# Editing an antibody Fv against an Azospirillum helix-turn-helix protein

The starting design was an antibody Fv modelled against an HTH cro/C1-type domain-containing protein from Azospirillum. Its heavy chain (HC) sat over an arginine-bearing loop of the target, while its light chain (LC) met the adjoining helices, mainly through CDR-L3. All structures and binding changes described here were computed rather than measured.

Target sequence: METPPKTDIAAALNRVLLTRKERLRSKNHWAGLAKIPTTTVLDAFKGSNSTIDTLTKLAEGAGMTLAELLAHGDPDWEVQVKIRNTFRSWTIEDVDGLIRLLERRSGPRDSDAS

Starting design: VH: EVQLEQSGAELMKPGASVKISCKATGYTSPKDWIEWIKQRPGHSLEWIGEIFLADGETYYNEKVKGKVTFTADASSNTAYMQLSSLTSEDSAVYYCARGDSELSYWGQGTTLTVSS VL: DIELTQSPATLSVTPGDSVSLSCRASQSIDDDLHWYQQKSHESPRLLIKYASELFSGIPSRFSGSGSGTDFTLSINSVETEDFGVYFCQQEDGHKLTFGGGTKLDIK

Predicted starting complex, target first:
Amino acid sequence: METPPKTDIAAALNRVLLTRKERLRSKNHWAGLAKIPTTTVLDAFKGSNSTIDTLTKLAEGAGMTLAELLAHGDPDWEVQVKIRNTFRSWTIEDVDGLIRLLERRSGPRDSDAS
Amino acid sequence: EVQLEQSGAELMKPGASVKISCKATGYTSPKDWIEWIKQRPGHSLEWIGEIFLADGETYYNEKVKGKVTFTADASSNTAYMQLSSLTSEDSAVYYCARGDSELSYWGQGTTLTVSS
Amino acid sequence: DIELTQSPATLSVTPGDSVSLSCRASQSIDDDLHWYQQKSHESPRLLIKYASELFSGIPSRFSGSGSGTDFTLSINSVETEDFGVYFCQQEDGHKLTFGGGTKLDIK
């Protein structure tokens, strides 16, 4: 039985620390911002199983949502983070507009019309 | 190179308030935490708290609750520390500093003397 | 709260001596321990970060060792400019904690 792809939590934490290094000056400091024990954070970096509550507190301490934090744990995390940052202020109407534009570009080519 | 320049020495009377500044220069980005440190003559260093220059977020040592207020001016990369209701126990050199877990850069210090 | 205890409080030596300064943490702090030197009328200066990493521009006669709770700053062949006070420091959450200091005096 194949295991599904899974988010790498330890990788996510290291990547958030790197990309937010000016706000998160250390693992210990991040524990302070998240209001959780330093040992809990250090264990999470070692790959220990972390609760959703712990990960939510870490995300909030880093100034992001849990979903955003978890996106840092995927193989394509740089693309996901860039997309999220680029479109942060967009409305659903803006997104729908872009999608309609992309669908026109991806629609049938003139050579397919026969 | 990052440099921290503090305001000059202050001579104050008990009960007054004073505001000490710490201007950061040499930054490519003003997204940094500034630490404030107190040192009384002949004593060790005491962490007072920190402020994030970009948005003014603060954390204080519990021992200074109600005594100290931090503010920041992100446009000028300047942090401020205000001490209220001064007593002789507030006479000290006050440093601002920055770094990661360690403090790599220190201001020159601001001497505060509180006397009657 | 984590406490840092430095010993001895004062150490009197002759230039050329080799010395060791102690810093003990009240609980394990892994290697999150930093050393500073403060000369008379000056701001503290970072010497060693993360227990053993020599900071840029610091002479190689300074070295640090230890992990967990017991840490040592060593000065091989003390020079006249090395006299002053030495502090250790750690970070736990937002909080920075300093040791009481060791004064290095000329004998």
């Amino acid at each position: 039985m194949e295991t599904p792809p899974k988010t790498d939590i330890a990788a996510a934490l290291n990547r958030v620390l790197l990309t937010r290094k000016e706000r998160l000056r250390s693992k210990n400091h991040w524990a302070g911002l998240a209001k959780i024990p330093t040992t809990t954070v250090l264990d999470a970096f070692k790959g220990s199983n972390s609760t959703i509550d712990t990960l939510t507190k870490l995300a909030e301490g880093a100034g992001m949502t849990l979903a955003e934090l978890l996106a840092h744990g995927d193989p394509d995390w740089e693309v996901q983070v860039k997309i999220r940052n680029t479109f942060r202020s967009w409305t659903i109407e803006d997104v729908d507009g872009l999608i309609r534009l992309l669908e026109r570009r991806s629609g049938p080519r003139d050579s397919d019309a026969s | 190179e990052v440099q921290l320049e503090q305001s000059g020495a202050e001579l104050m009377k008990p009960g007054a308030s004073v505001k000490i500044s710490c201007k950061a220069t040499g930054y490519t980005s003003p997204k940094d935490w500034i630490e404030w440190i107190k040192q009384r003559p002949g004593h060790s260093l005491e962490w007072i708290g920190e402020i994030f220059l970009a948005d003014g977020e603060t954390y204080y040592n519990e021992k200074v609750k109600g005594k100290v207020t931090f503010t920041a001016d992100a446009s000028s990369n300047t942090a401020y520390m205000q001490l209220s209701s001064l007593t002789s126990e507030d006479s000290a050199v006050y440093y601002c500093a920055r770094g990661d877990s360690e403090l790599s850069y220190w201001g020159q210090g601001t001497t505060l003397t509180v006397s009657s | 709260d984590i406490e840092l205890t430095q010993s001895p409080a004062t150490l009197s030596v002759t230039p050329g001596d080799s010395v060791s300064l102690s810093c003990r943490a009240s609980q394990s702090i892994d290697d999150d321990l930093h050393w500073y030197q403060q000369k008379s009328h000056e701001s503290p200066r970072l010497l060693i970060k993360y227990a053993s990493e020599l900071f840029s521009g610091i002479p190689s006669r300074f070295s640090g060792s230890g992990s967990g709770t017991d840490f040592t700053l060593s000065i091989n062949s003390v020079e006249t400019e090395d006299f002053g006070v030495y502090f250790c420091q750690q970070e736990d959450g937002h909080k920075l904690t300093f040791g009481g200091g060791t004064k290095l005096d000329i004998k």

Numbering is sequential along each chain, and residues without an HC or LC label belong to the target. HC E35, HC E50 and LC E91 formed salt bridges with R25, and HC E57 paired with R23. Aromatic side chains lay alongside these charges: HC W33 against R23, R25, H29 and L33, HC F52 against E22 and R23, and HC Y59 against L33. The light chain added hydrogen bonds around N28.

## The contacts around N28 and R25

The first candidate, LC D32K, was predicted to bind far more loosely than the starting design. The aspartate had hydrogen-bonded to N28, whereas the lysine variant could not be placed reliably on the target. A long, positive side chain was probably a poor substitute for a short hydrogen-bond acceptor, and the edit was dropped.

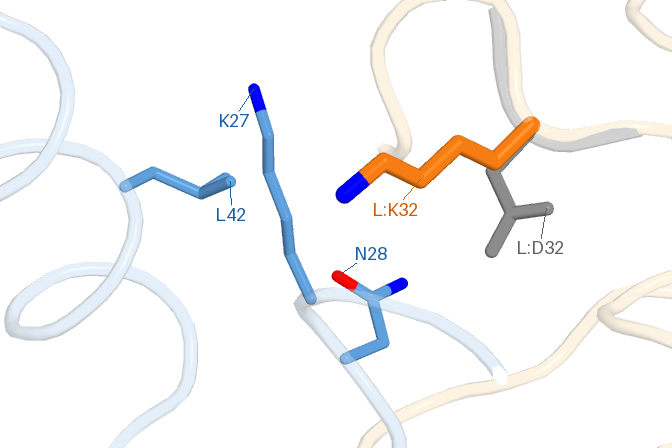
LC D32K laid onto the earlier pose near target K27, N28 and L42, with the old side chain in gray, the new one in orange and target residues in blue. Here and below, any dashes link polar atoms that lie close in one sampled model; the description keeps to bonds found in a majority of the models.

Introducing LC F55Y/E91Q left the predicted affinity about the same, so the starting design stood. LC position 55 made no consistent contact with either ring. LC Q91 gave up the salt bridge to R25 but kept the hydrogen bonds to S26 and N28 and packed against H29. R25 meanwhile gained a hydrogen bond from the HC G99 backbone, which may have helped offset the lost charge.

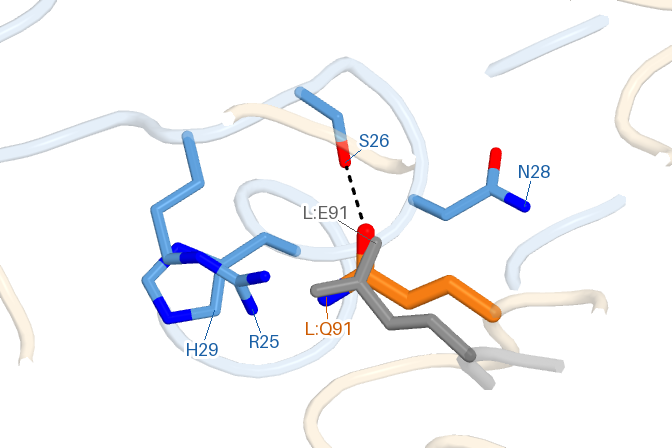
LC E91Q with target R25, S26, N28 and H29.

With HC K31D/D100L, the modelled hold on the target loosened sharply, and the pair was discarded. HC K31 had rested against E22, and HC D100 had bonded to R25 through its backbone. No dependable pose emerged for the variant. An aspartate might repel E22, and a leucine might disturb CDR-H3 beside R25, but neither edit was tested alone.

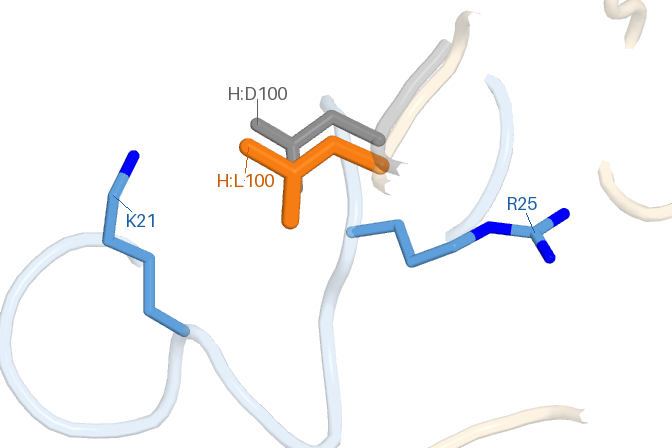
HC D100L with target K21 and R25.

LC G93M was predicted to bind more tightly and became the best design so far. The glycine had made a backbone-to-backbone hydrogen bond with N28. Methionine instead lay against K35, I36 and P37, with its backbone bonded to T38. The LC H94 backbone now engaged R25 and N28, and HC D55 gained a salt bridge to R23. The benefit plausibly came from both the added nonpolar surface and this resettling of the interface.

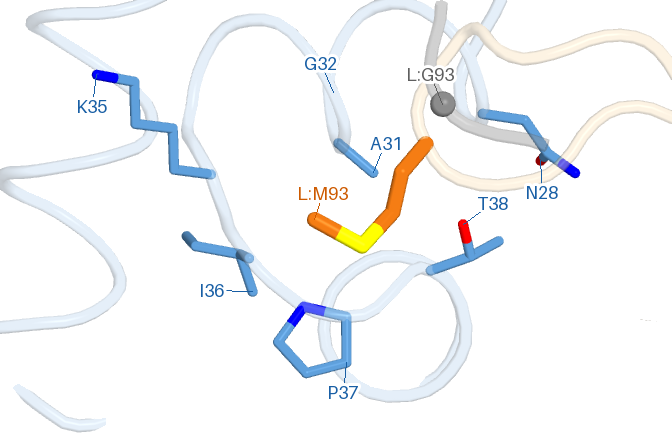
LC G93M with target N28, A31, G32 and K35 through T38.

## The heavy-chain face at R23 and the outlying CDR-L2

Introducing HC F52Q into this design greatly decreased its predicted affinity, and the edit was rejected. The ring had covered E22 and R23, and without it the complex had no reliable pose. Charged residues have hydrocarbon stems, which a flat ring probably covered better than a flexible, polar glutamine could.

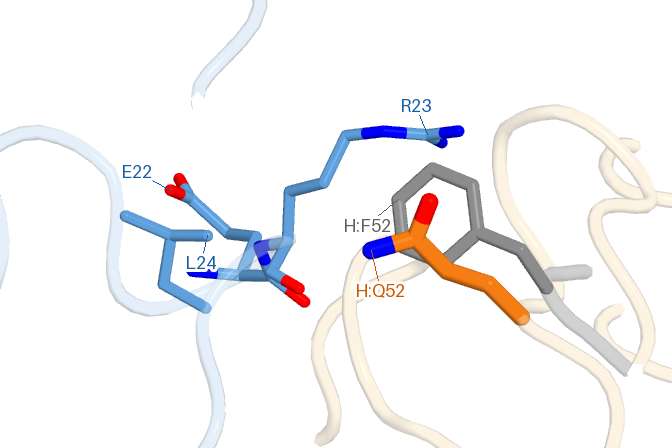
HC F52Q laid onto the earlier pose beside target E22, R23 and L24.

With HC E57F/LC F55H, the computed hold weakened, and the pair was set aside. HC F57 exchanged the salt bridge to R23 for packing against R23 and G61, while LC H55 made no steady contact. The changes spread to R25, which lost its salt bridges to HC E35 and HC E50 and its packing against HC W33.

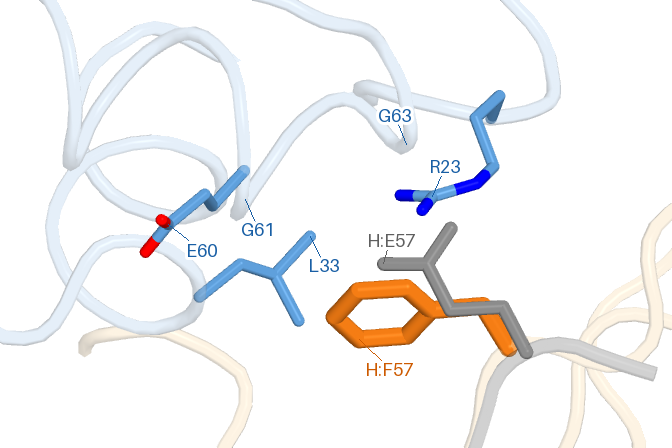
HC E57F near target R23, L33, E60 and G61, with the old binder laid onto the new pose.

HC E57F alone was also expected to bind more loosely than the best design so far and was not kept. The ring reached R23, L33 and G61, and LC H94 came into contact with L33 as HC Y59 lost it. HC E50 parted from both R25 and H29. In this background, the new packing apparently cost more in polar contacts than it returned.

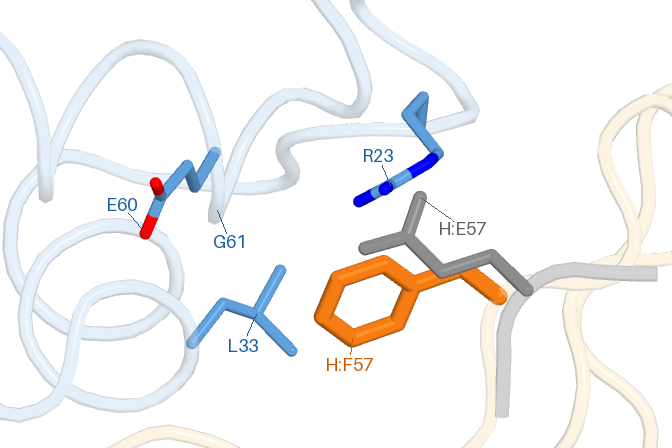
HC E57F with target R23, L33, E60 and G61, the old binder superposed on the new pose.

Introducing LC F55H alone made no appreciable difference to predicted affinity, and it was not adopted. Neither side chain engaged the target steadily, consistent with HC E57F having caused the loss when the two were paired.

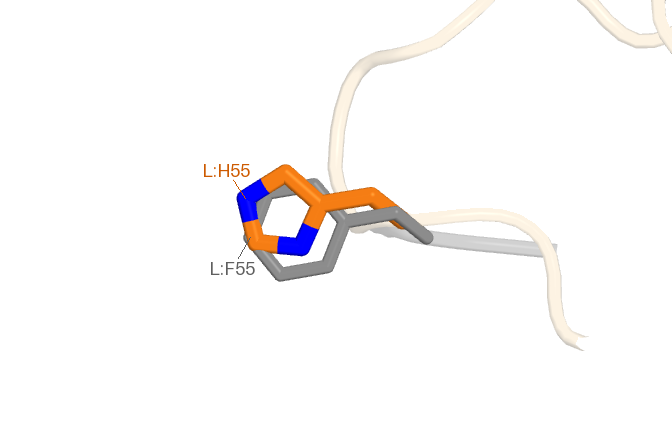
LC F55H, with no target residue close enough to be drawn.

With HC W33F/F52L, the predicted hold became far weaker, and no trustworthy pose remained. The tryptophan had hydrogen-bonded to the R23 backbone and lain against R23, R25 and H29. Phenylalanine lacks that donor and is smaller, while leucine at HC position 52 removed the ring over E22 and R23. Either loss could have been responsible, and both edits were dropped.

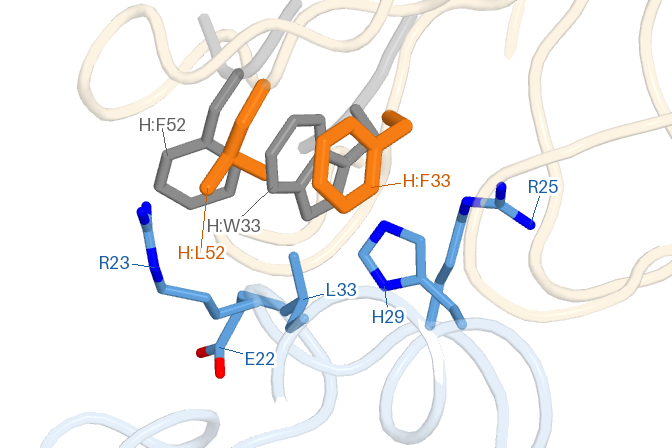
HC W33F/F52L laid onto the earlier pose with target E22, R23, R25, H29 and L33.

## The R25 pocket and the helix at G32 and L33

HC E35L was predicted to be on par with the best design so far, which still carried only LC G93M. Leucine packed against R25 in place of the salt bridge, and the LC H94 backbone lost its bond to that arginine. The remaining acidic partners, HC E50 and LC E91, probably sufficed. The glutamate was retained.

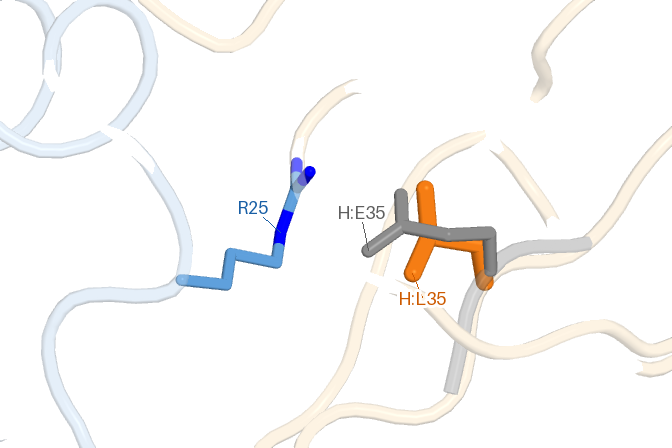
HC E35L beside target R25.

Introducing HC S104D/LC H94G increased the predicted affinity, and both edits were carried forward. HC position 104 had no steady target contact before or after. LC G94 kept the backbone hydrogen bonds to R25 and N28 but shed the histidine's packing against H29 and G32, and HC K31 lost touch with E22. The contacts did not explain the gain. Relief of crowding or a more favorable overall charge was possible, but neither edit was isolated.

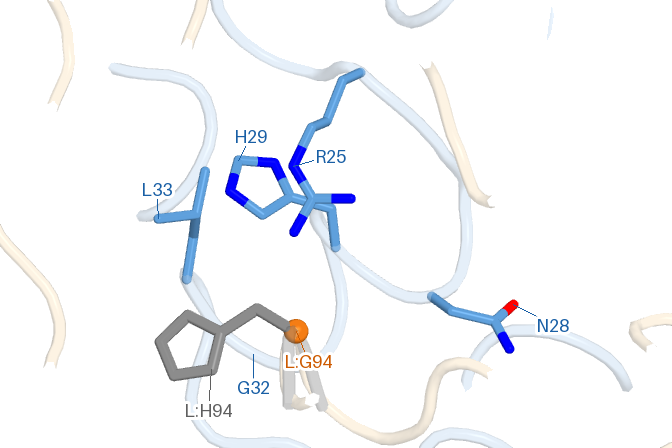
LC H94G with target R25, N28, H29, G32 and L33.

With HC E57F added to this new background, the modelled hold tightened, giving a new best design so far. The ring again met R23, L33 and G61, but this time HC E50 kept its bonds to R25 and H29. HC W33 traded packing on R25 for L33 and bonded to the E22 backbone, while the links from LC D30 to K46 and LC D32 to N28 were lost. In both earlier attempts LC H94 had moved against L33, so its removal may have made room for the ring, although a role for HC S104D could not be excluded.

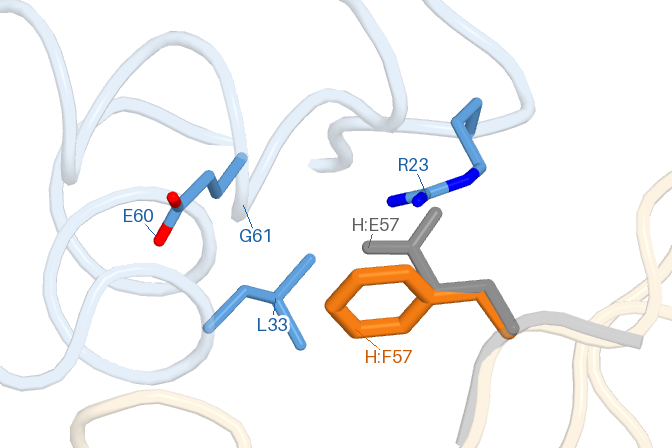
HC E57F beside target R23, L33, E60 and G61, with the old binder laid onto the new pose.

LC D92G was predicted to bind less tightly and was rejected. The aspartate, initially bonded to T38, had by now turned to N28. Glycine lost that hydrogen bond, and the neighboring LC M93 backbone also released N28, suggesting that the aspartate helped hold CDR-L3 in shape.

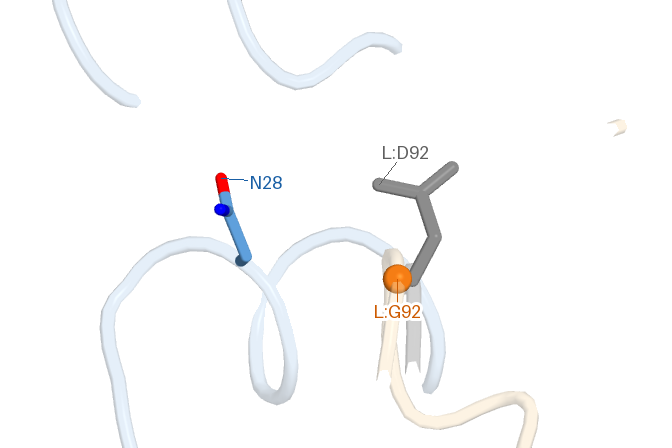
LC D92G beside target N28.

Introducing HC S101V left the computed affinity essentially unchanged, and the serine stayed. Both side chains only grazed R25. The salt bridge from LC E91 to R25 and the hydrogen bond from LC D92 to N28 disappeared without evident cost, so the penalty for LC D92G may have owed more to loop flexibility than to the side-chain bond itself.

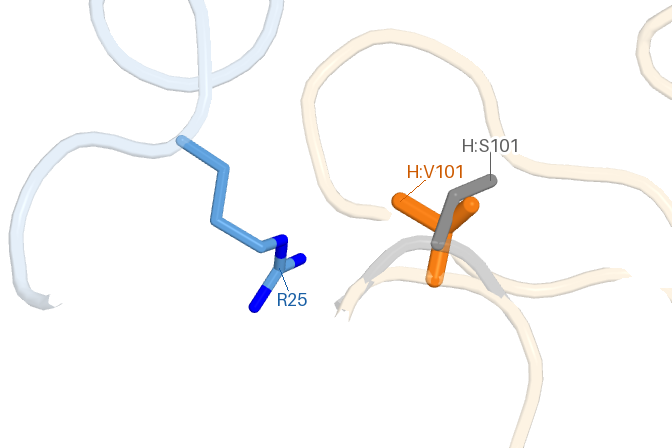
HC S101V beside target R25.

With HC Y59L, the predicted hold was much the same, and the edit was not taken up. Tyrosine had covered G32 and L33 and hydrogen-bonded to the G32 backbone. Leucine kept only the contact with L33, which suggested that nonpolar packing there was enough.

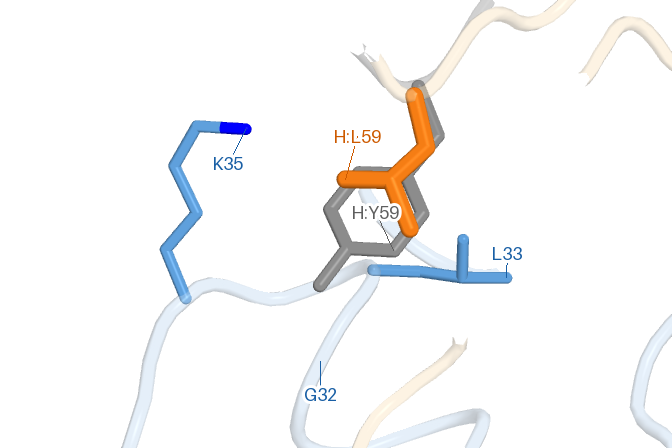
HC Y59L with target G32, L33 and K35.

## The interface as a whole

The best design overall combined HC E57F/S104D with LC G93M/H94G. It had a confidently modelled interface and was predicted to bind far better than the starting design.

Final design: VH: EVQLEQSGAELMKPGASVKISCKATGYTSPKDWIEWIKQRPGHSLEWIGEIFLADGFTYYNEKVKGKVTFTADASSNTAYMQLSSLTSEDSAVYYCARGDSELDYWGQGTTLTVSS VL: DIELTQSPATLSVTPGDSVSLSCRASQSIDDDLHWYQQKSHESPRLLIKYASELFSGIPSRFSGSGSGTDFTLSINSVETEDFGVYFCQQEDMGKLTFGGGTKLDIK

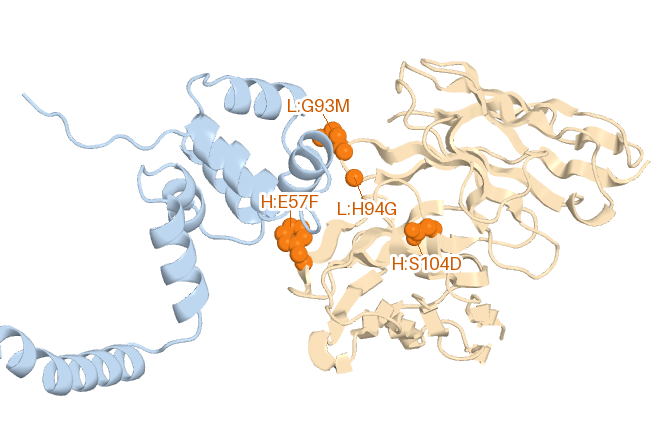
The final complex, with the target in pale blue, the binder in pale orange and side chains that differ from the start as orange spheres.

The predictions favored aromatic cover over target E22 and R23, supplied by HC W33 and HC F52, next to an acidic pocket for R25. Within that pocket, HC E35 and LC E91 could each lose its charge in separate candidates, whereas loss of the HC E50 salt bridge accompanied weaker predicted binding. Near N28 and its helix, they favored aspartates at LC positions 32 and 92, methionine at LC position 93, and glycine at LC position 94 together with HC D104. Phenylalanine at HC position 57 helped only once that last pair was present, and either tyrosine or leucine at HC position 59 served against L33.

The changes to avoid, by the same predictions, were lysine at LC position 32, glycine at LC position 92, glutamine at HC position 52, and the pairs HC W33F/F52L and HC K31D/D100L. Edits at LC position 55 and HC position 101, which had little or no contact with the target, offered no predicted gain.